# Redesigning an antibody Fv against a Lentisphaeria nucleotidyltransferase family protein

Our target, a nucleotidyltransferase family protein from a Lentisphaeria bacterium, possibly one domain of it: MTQLDRLRLLKEDILRIVRKHNADKVYVFGSCARGEDTPESDVDLLVDFNQNASLFDQVYIQNEMHSLLECKVDVVSRRGLHPYIRRRVLAEAVEL

Our starting antibody Fv: VH: EVQLVESGGGLIQPGGSLRLSCAASGLTFEDNIMSWVRQAPGKGLEWVSVIGVYGFSFYADSVKGRFTISRDNSKNTLYLQMNSLRAEDTAVYYCARSNRYFASWGQGTLVTVSS VL: DIQMTQSPSSLSASVGDRVTITCQASQDIYKHVNWYQQKPGKAPKLLIYDATSLQTGVPSRFSGSGSGTDFTFTISSLQPEDIATYYCQQNSEAPITFGQGTRLEIK

The two are predicted to dock like this:
Amino acid sequence: MTQLDRLRLLKEDILRIVRKHNADKVYVFGSCARGEDTPESDVDLLVDFNQNASLFDQVYIQNEMHSLLECKVDVVSRRGLHPYIRRRVLAEAVEL
Amino acid sequence: EVQLVESGGGLIQPGGSLRLSCAASGLTFEDNIMSWVRQAPGKGLEWVSVIGVYGFSFYADSVKGRFTISRDNSKNTLYLQMNSLRAEDTAVYYCARSNRYFASWGQGTLVTVSS
Amino acid sequence: DIQMTQSPSSLSASVGDRVTITCQASQDIYKHVNWYQQKPGKAPKLLIYDATSLQTGVPSRFSGSGSGTDFTFTISSLQPEDIATYYCQQNSEAPITFGQGTRLEIK
């Protein structure tokens, strides 16, 4: 089972976490989205925060995702994407 | 009755290293987001770094690449490893519980970087 | 980076006066502003969080208001123990930034 398959099985729990912290949608990018993940790979999540979100909403999502997924999770906001990688990340992102 | 006690400050020459510690009590340390904030003598407050429960962290640009925040949840202790110290790093360093705002602060430890 | 411009830099007032300190953010930060009091030689103390919420144990003469870019901190009736420097702070995004501080003295 790929990490992407596992994330899809956990979709409702993942969405509950992000919606609790001023976010609406979550996407998978990086190796998991490309099907190149290993058991040691980080899970990379792109999160669409609403206008009321603070820095700590991102920190709390990262904490709760780590607890849920039991692996290293990197959470990035859409506006926090570095310009050099933005196009690539958005092109490969898979919505949960 | 959250108590945060910083230690490890002192006088160091430019280019040197120091490791600050913050011993925490009166809280479930492993459930708390922690930060370092510094204040140069006679100056305002400057945020340095924040660490999440599982070690993910953010840094101020002025310290990126030189400072490393870490935690040991088994010891209820927050750390700041400071390398390549500069005169402008001279400050009182506070540790703080920072779940959404800095609700609890330690007393601070003074770091002086001087030739 | 989000700049927090605090006004005034210092002020003197008499006991019983209403004191107002303002903070302007360089971009819309909703209500992600906190206010701290710092007495000489002491660590800062949180007074107001999320622009308007009073921290537990803080006297009700302290209040905060505002959203977006313009924020106000008020002491309704100044007391002698309120001599301190006051800071606003945004936590909307990294890096977390503080205003430069307002030094409050009693006439």

The site is mostly helical, running from Leu55 to Ser67, with a loop from Gln51 to Ser54 and another helical residue, Arg79. Heavy-chain residues are prefixed H: and light-chain residues L:, while target residues have no prefix. Numbering is sequential along each chain and follows no antibody scheme.

Every structure here, and every gain, loss or tie, comes from computation rather than measurement. We compare each mutant with the reference, the best design so far.

## H:Ile33Leu + L:Asn91Asp

H:Ile33, in CDR-H1, rests against Phe56, Val59 and Tyr60. L:Asn91, in CDR-L3, touches Phe56 and makes a backbone-to-backbone hydrogen bond with Leu55.

Computed binding goes up, and this pair becomes the reference. Both new residues keep the old contacts, but CDR-H2 shifts: the backbone hydrogen bond to Asn63 passes from H:Val53 to H:Tyr54 and H:Gly55. That may contribute, though we cannot yet credit either change.

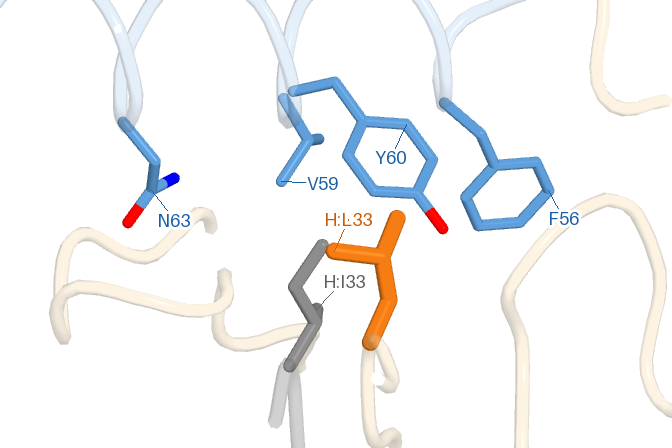
H:Ile33Leu beside Phe56, Val59, Tyr60 and Asn63, with the old side chain gray, the new one orange and target residues blue. In every panel, a dashed line is a polar contact in that particular model; the description keeps to bonds found in a majority of the models.

## H:Phe58Leu

In the reference, this CDR-H2 ring lies against Val59. Replacing it with leucine is expected to hurt. The leucine touches Leu55 instead, while nearby H:Phe56 trades Asn63 and His66 for Val59 and Gln62. Perhaps the flat ring helps keep the loop seated along the helix.

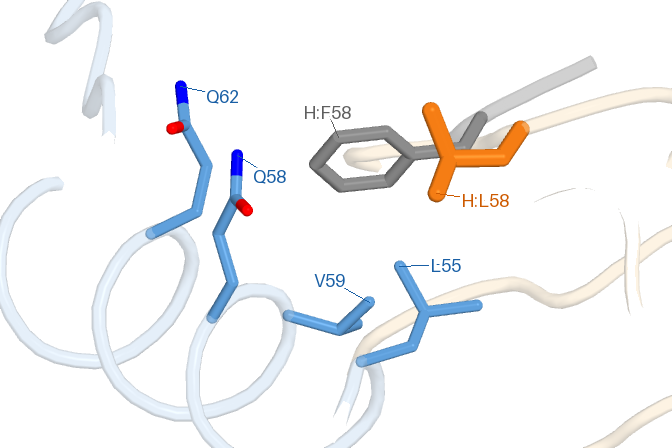
H:Phe58Leu with Leu55, Gln58, Val59 and Gln62.

## H:Gly55Thr

The backbone of H:Gly55 hydrogen-bonds to Asn63. With threonine here, computed binding drops sharply, and the model cannot place the antibody reliably. Glycine permits backbone angles that other residues resist, and this turn may need them.

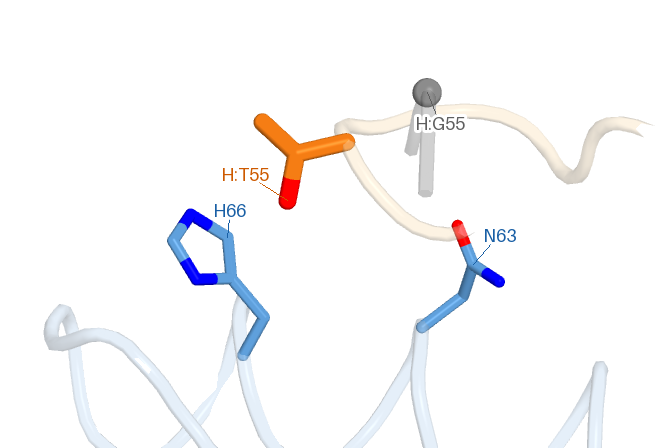
H:Gly55Thr overlaid on the earlier design's pose, near Asn63 and His66.

## H:Leu33Trp

H:Leu33 meets the hydrophobic patch of Phe56, Val59 and Tyr60. Tryptophan is expected to hurt badly. No dependable pose emerges, plausibly because the double ring is too large for the space.

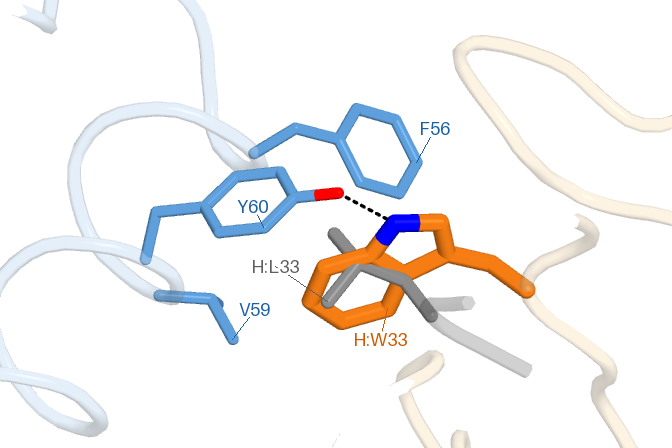
H:Leu33Trp against Phe56, Val59 and Tyr60.

## H:Phe58Pro + L:Tyr30Ile

Here we replace two rings, H:Phe58 on Val59 and L:Tyr30, in CDR-L1, on Gln51. Computed binding falls steeply, leaving the arrangement uncertain. Proline could distort the strand leaving CDR-H2, but the lost tyrosine could matter too.

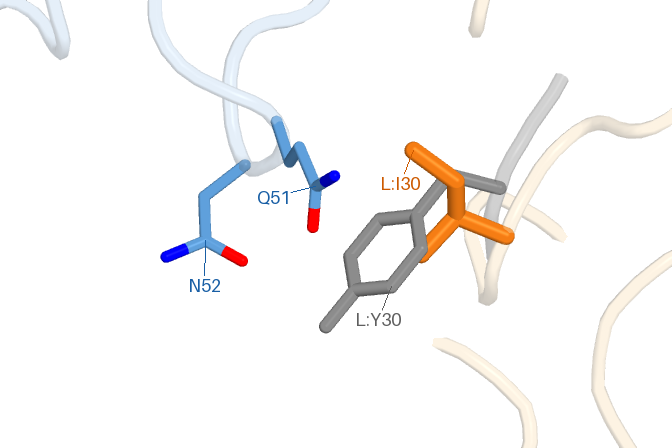
L:Tyr30Ile next to Gln51 and Asn52.

## H:Arg100Val

This CDR-H3 arginine forms a salt bridge with Asp57 in the starting design, but in the reference it only grazes Phe56. Valine is expected to hurt a great deal, and the docking becomes unreliable. The reference's contacts don't explain this; the arginine's charge, or its effect on loop shape, may matter.

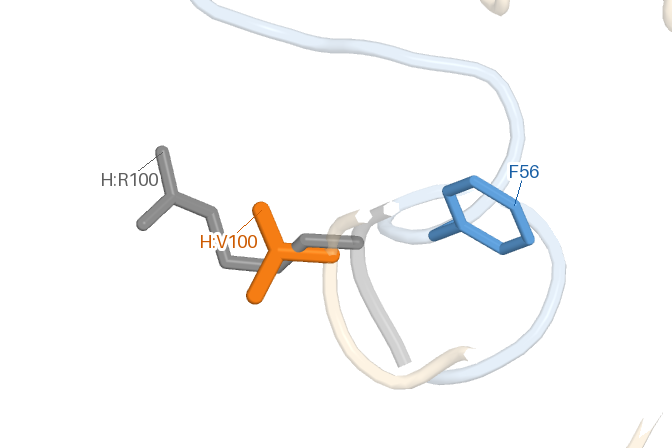
H:Arg100Val near Phe56.

## H:Gly55Ser + L:Glu93Met

H:Gly55 has its backbone bond to Asn63, and L:Glu93, in CDR-L3, just brushes Leu55. Down goes computed binding, with no trustworthy pose to inspect. That fits a preference for glycine at H:55, although the methionine may share the blame.

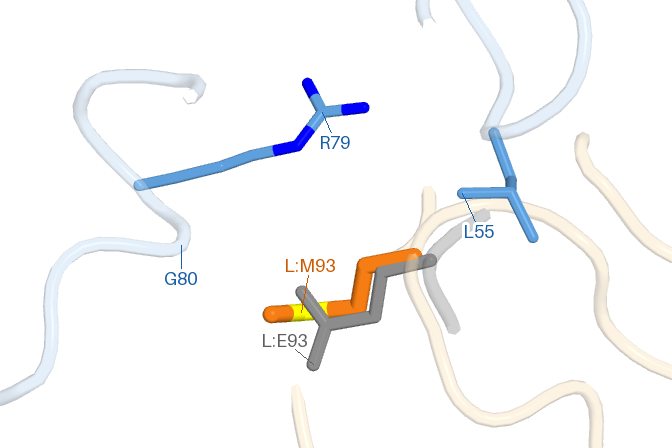
L:Glu93Met with Leu55, Arg79 and Gly80.

## L:Asp91Leu

L:Asp91 lies against Phe56 and bonds to the Leu55 backbone. Leucine is expected to hurt severely. The pose is now in doubt, even though leucine has the same backbone groups to offer. A short polar side chain may be needed to hold the loop in shape.

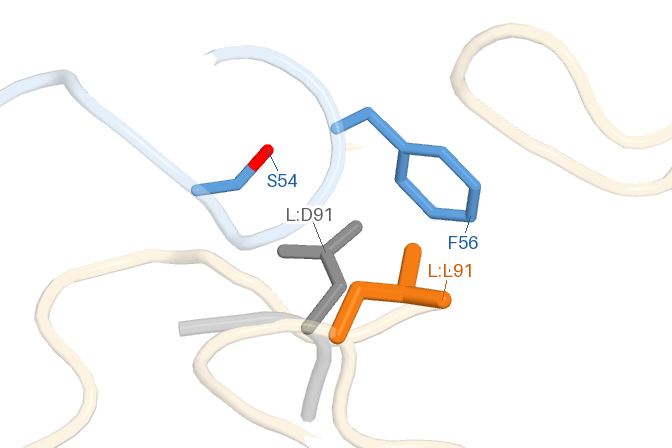
L:Asp91Leu beside Ser54 and Phe56.

## H:Arg100Val + L:His32Leu

H:Arg100 skims Phe56. L:His32, in CDR-L1, hydrogen-bonds to the backbone of Gln51 and Ala53 and touches Asn52 through Ser54.

Computed binding goes far down, without a settled pose. A leucine side chain cannot make those hydrogen bonds, but H:Arg100Val does heavy damage alone, so we cannot judge the histidine separately.

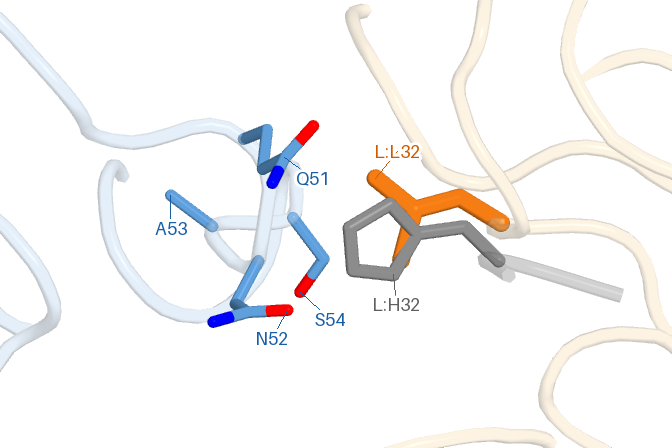
L:His32Leu along Gln51, Asn52, Ala53 and Ser54.

## L:Ser92Leu

L:Ser92 supplies a second backbone-to-backbone hydrogen bond with Leu55. The change is expected to help, and we carry it forward. Leucine preserves that bond and reaches Arg79, probably adding some buried surface at the edge of the site.

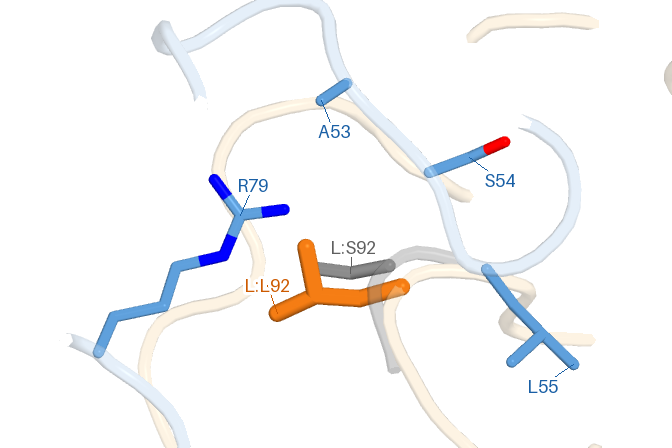
L:Ser92Leu with Ala53, Ser54, Leu55 and Arg79.

## H:Phe56Ile

H:Phe56, in CDR-H2, touches Asn63 and His66, and its backbone hydrogen-bonds to Asn63. Isoleucine sends computed binding up and joins the reference. It keeps all those contacts and adds Gln62, suggesting that a compact, branched side chain fits this face of the helix more closely.

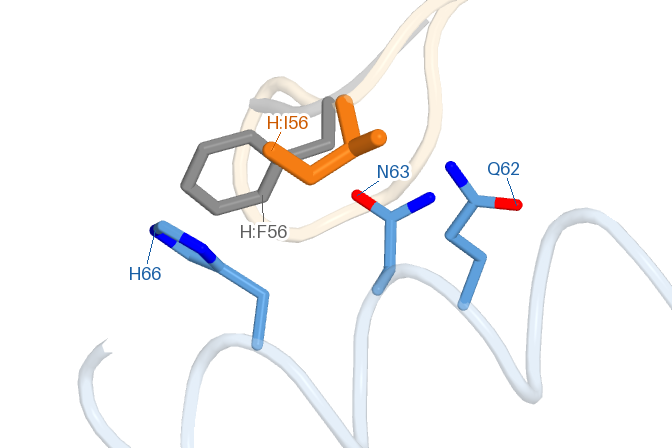
H:Phe56Ile against Gln62, Asn63 and His66.

## H:Gly52Ser + L:Glu93Ile

Both residues make only glancing contact, H:Gly52 with Val59 and Asn63, and L:Glu93 with Leu55. Together the changes are expected to hurt greatly.

Yet new contacts appear. The serine hydrogen-bonds to Asn63, the isoleucine meets Arg79 and Gly80, and the L:Leu92 backbone bonds to Arg79. Meanwhile H:Gly55 and H:Ile56 lose their backbone bonds to Asn63, and H:Tyr54 leaves Glu64. The serine may displace a better network, though neither change is tested alone.

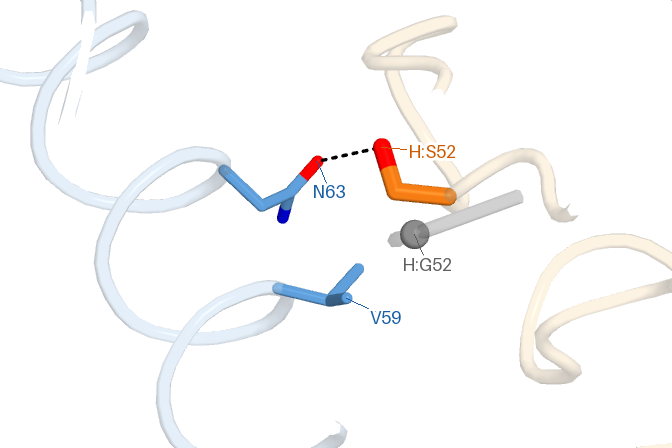
H:Gly52Ser beside Val59 and Asn63.

## H:Gly52Tyr + L:Asp91Arg

H:Gly52 sits just off Val59 and Asn63, while L:Asp91 holds Leu55 and Phe56. Computed binding plunges, and no convincing complex forms in the model. Both replacements are much larger, and one reverses a charge, so either could disrupt the fit.

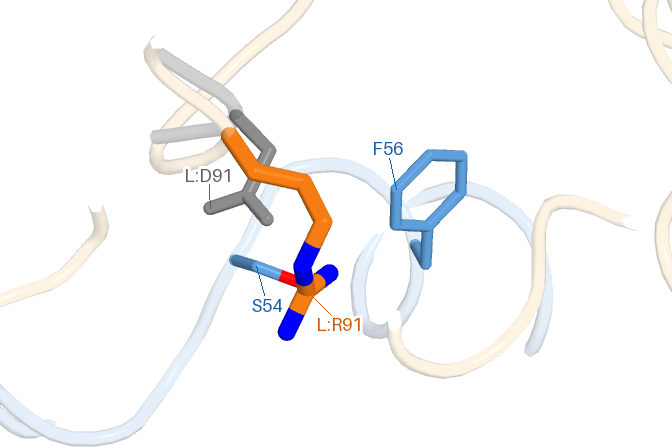
L:Asp91Arg superimposed on the earlier design's pose, near Ser54 and Phe56.

## H:Val50Ile + H:Phe58His

H:Val50, in CDR-H2, scarcely reaches Phe56 and Val59, and H:Phe58 leans on Val59. Computed binding holds about level, so the reference stands.

The isoleucine now presses on both hydrophobic residues, and the histidine exchanges Val59 for a hydrogen bond to Gln62. Elsewhere, H:Asp31 and H:Val53 engage Tyr60, while H:Phe102 leaves Phe56. The gains and losses may simply cancel.

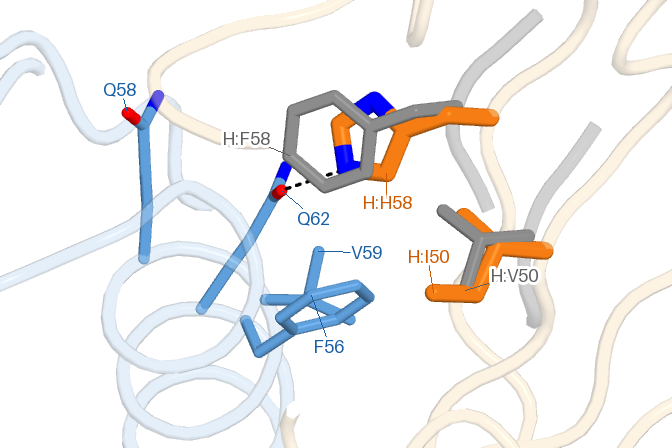
H:Val50Ile + H:Phe58His with Phe56, Gln58, Val59 and Gln62.

## H:Leu33Ile

Now we restore the starting residue where H:Leu33 meets Phe56, Val59 and Tyr60. Computed binding goes down. Isoleucine touches the same three residues, so the difference probably lies in shape, with leucine branching farther from the backbone. This isolates a benefit of leucine in the present background, without settling what L:Asn91Asp contributes.

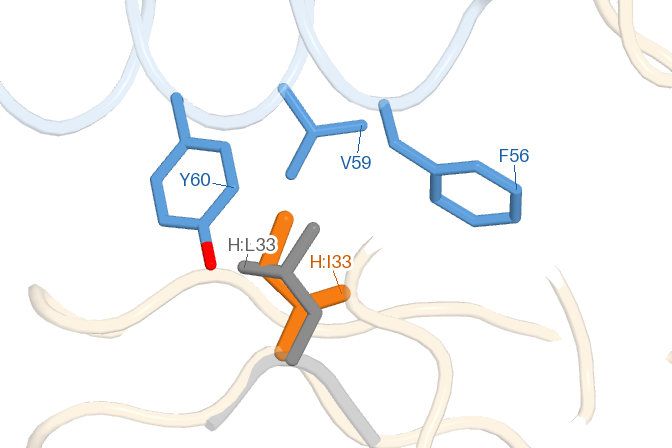
H:Leu33Ile against Phe56, Val59 and Tyr60.

## H:Val53Leu + H:Phe102Val

H:Val53 lightly touches Tyr60 and Asn63, and H:Phe102, in CDR-H3, rests on Phe56. This pair is expected to help and becomes the reference.

The leucine settles against Tyr60 and makes a backbone hydrogen bond to Asn63, while the valine nearly loses Phe56. The longer reach at H:53 is one possible explanation, and relief of crowding at H:102 is another.

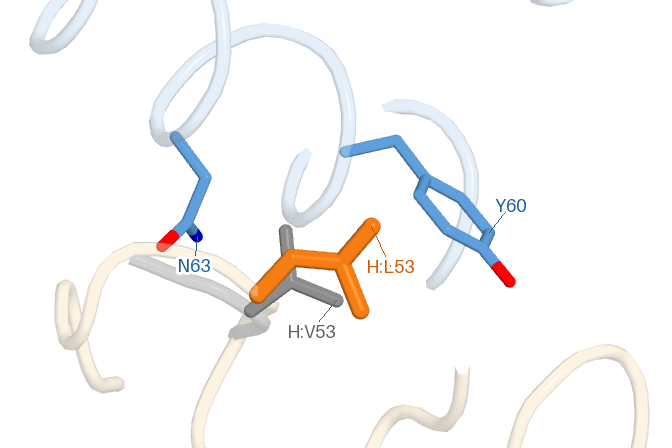
H:Val53Leu beside Tyr60 and Asn63.

## H:Leu33Phe

H:Leu33 still sits on Phe56, Val59 and Tyr60. With phenylalanine, computed binding goes down a long way, and the antibody's placement is unresolved. As with tryptophan, a rigid ring seems too bulky for a spot that suits leucine.

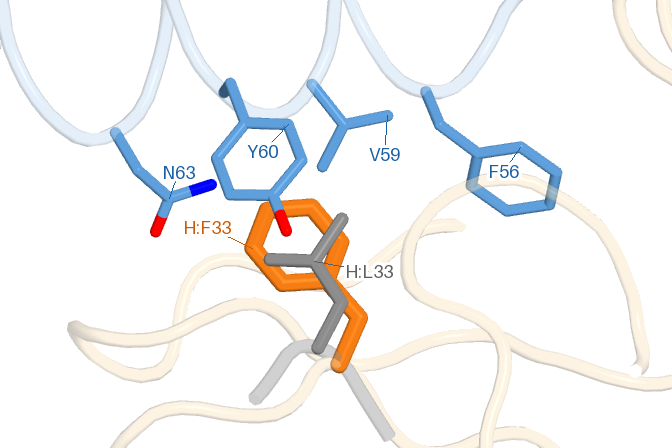
H:Leu33Phe with Phe56, Val59, Tyr60 and Asn63.

## The design and its site

The best design overall: VH: EVQLVESGGGLIQPGGSLRLSCAASGLTFEDNLMSWVRQAPGKGLEWVSVIGLYGISFYADSVKGRFTISRDNSKNTLYLQMNSLRAEDTAVYYCARSNRYVASWGQGTLVTVSS VL: DIQMTQSPSSLSASVGDRVTITCQASQDIYKHVNWYQQKPGKAPKLLIYDATSLQTGVPSRFSGSGSGTDFTFTISSLQPEDIATYYCQQDLEAPITFGQGTRLEIK

It carries H:Ile33Leu + H:Val53Leu + H:Phe56Ile + H:Phe102Val + L:Asn91Asp + L:Ser92Leu. Its predicted binding is far better than the start's, and its interface is modelled with confidence.

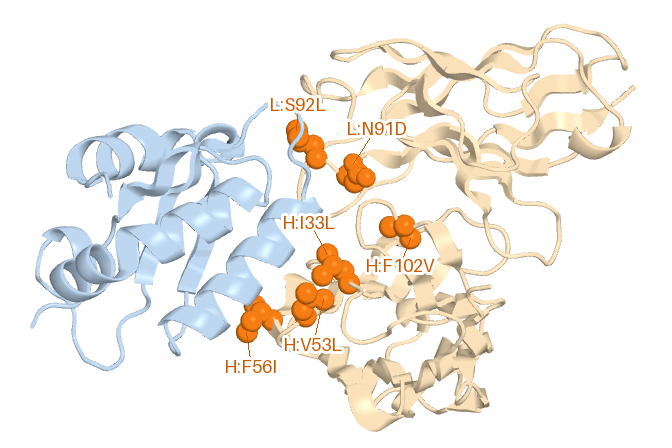
The whole final complex, with the target pale blue, the binder pale orange and side chains that differ from the start as orange spheres.

So what does this target want? On Phe56, Val59 and Tyr60, the predictions favor medium-sized aliphatic side chains: leucine at H:33, and leucine at H:53, the latter tested only together with valine at H:102. Along the helix, they favor isoleucine at H:56 and phenylalanine over leucine at H:58. Asn63 anchors CDR-H2 through backbone hydrogen bonds from H:53 to H:56, which argues for keeping glycine at H:55 and, less certainly, H:52.

On the light chain, the favored design holds the Leu55 backbone with a short polar residue at L:91 and leucine at L:92, although that leucine's Arg79 contact is absent from the final model. L:Ala94 and L:Ile96 cover Leu55, and L:His32 bonds to the neighboring loop.

The predictions warn against aromatic rings at H:33, leucine at L:91, valine in place of H:Arg100, and new contacts that come at the cost of the backbone bonds to Asn63.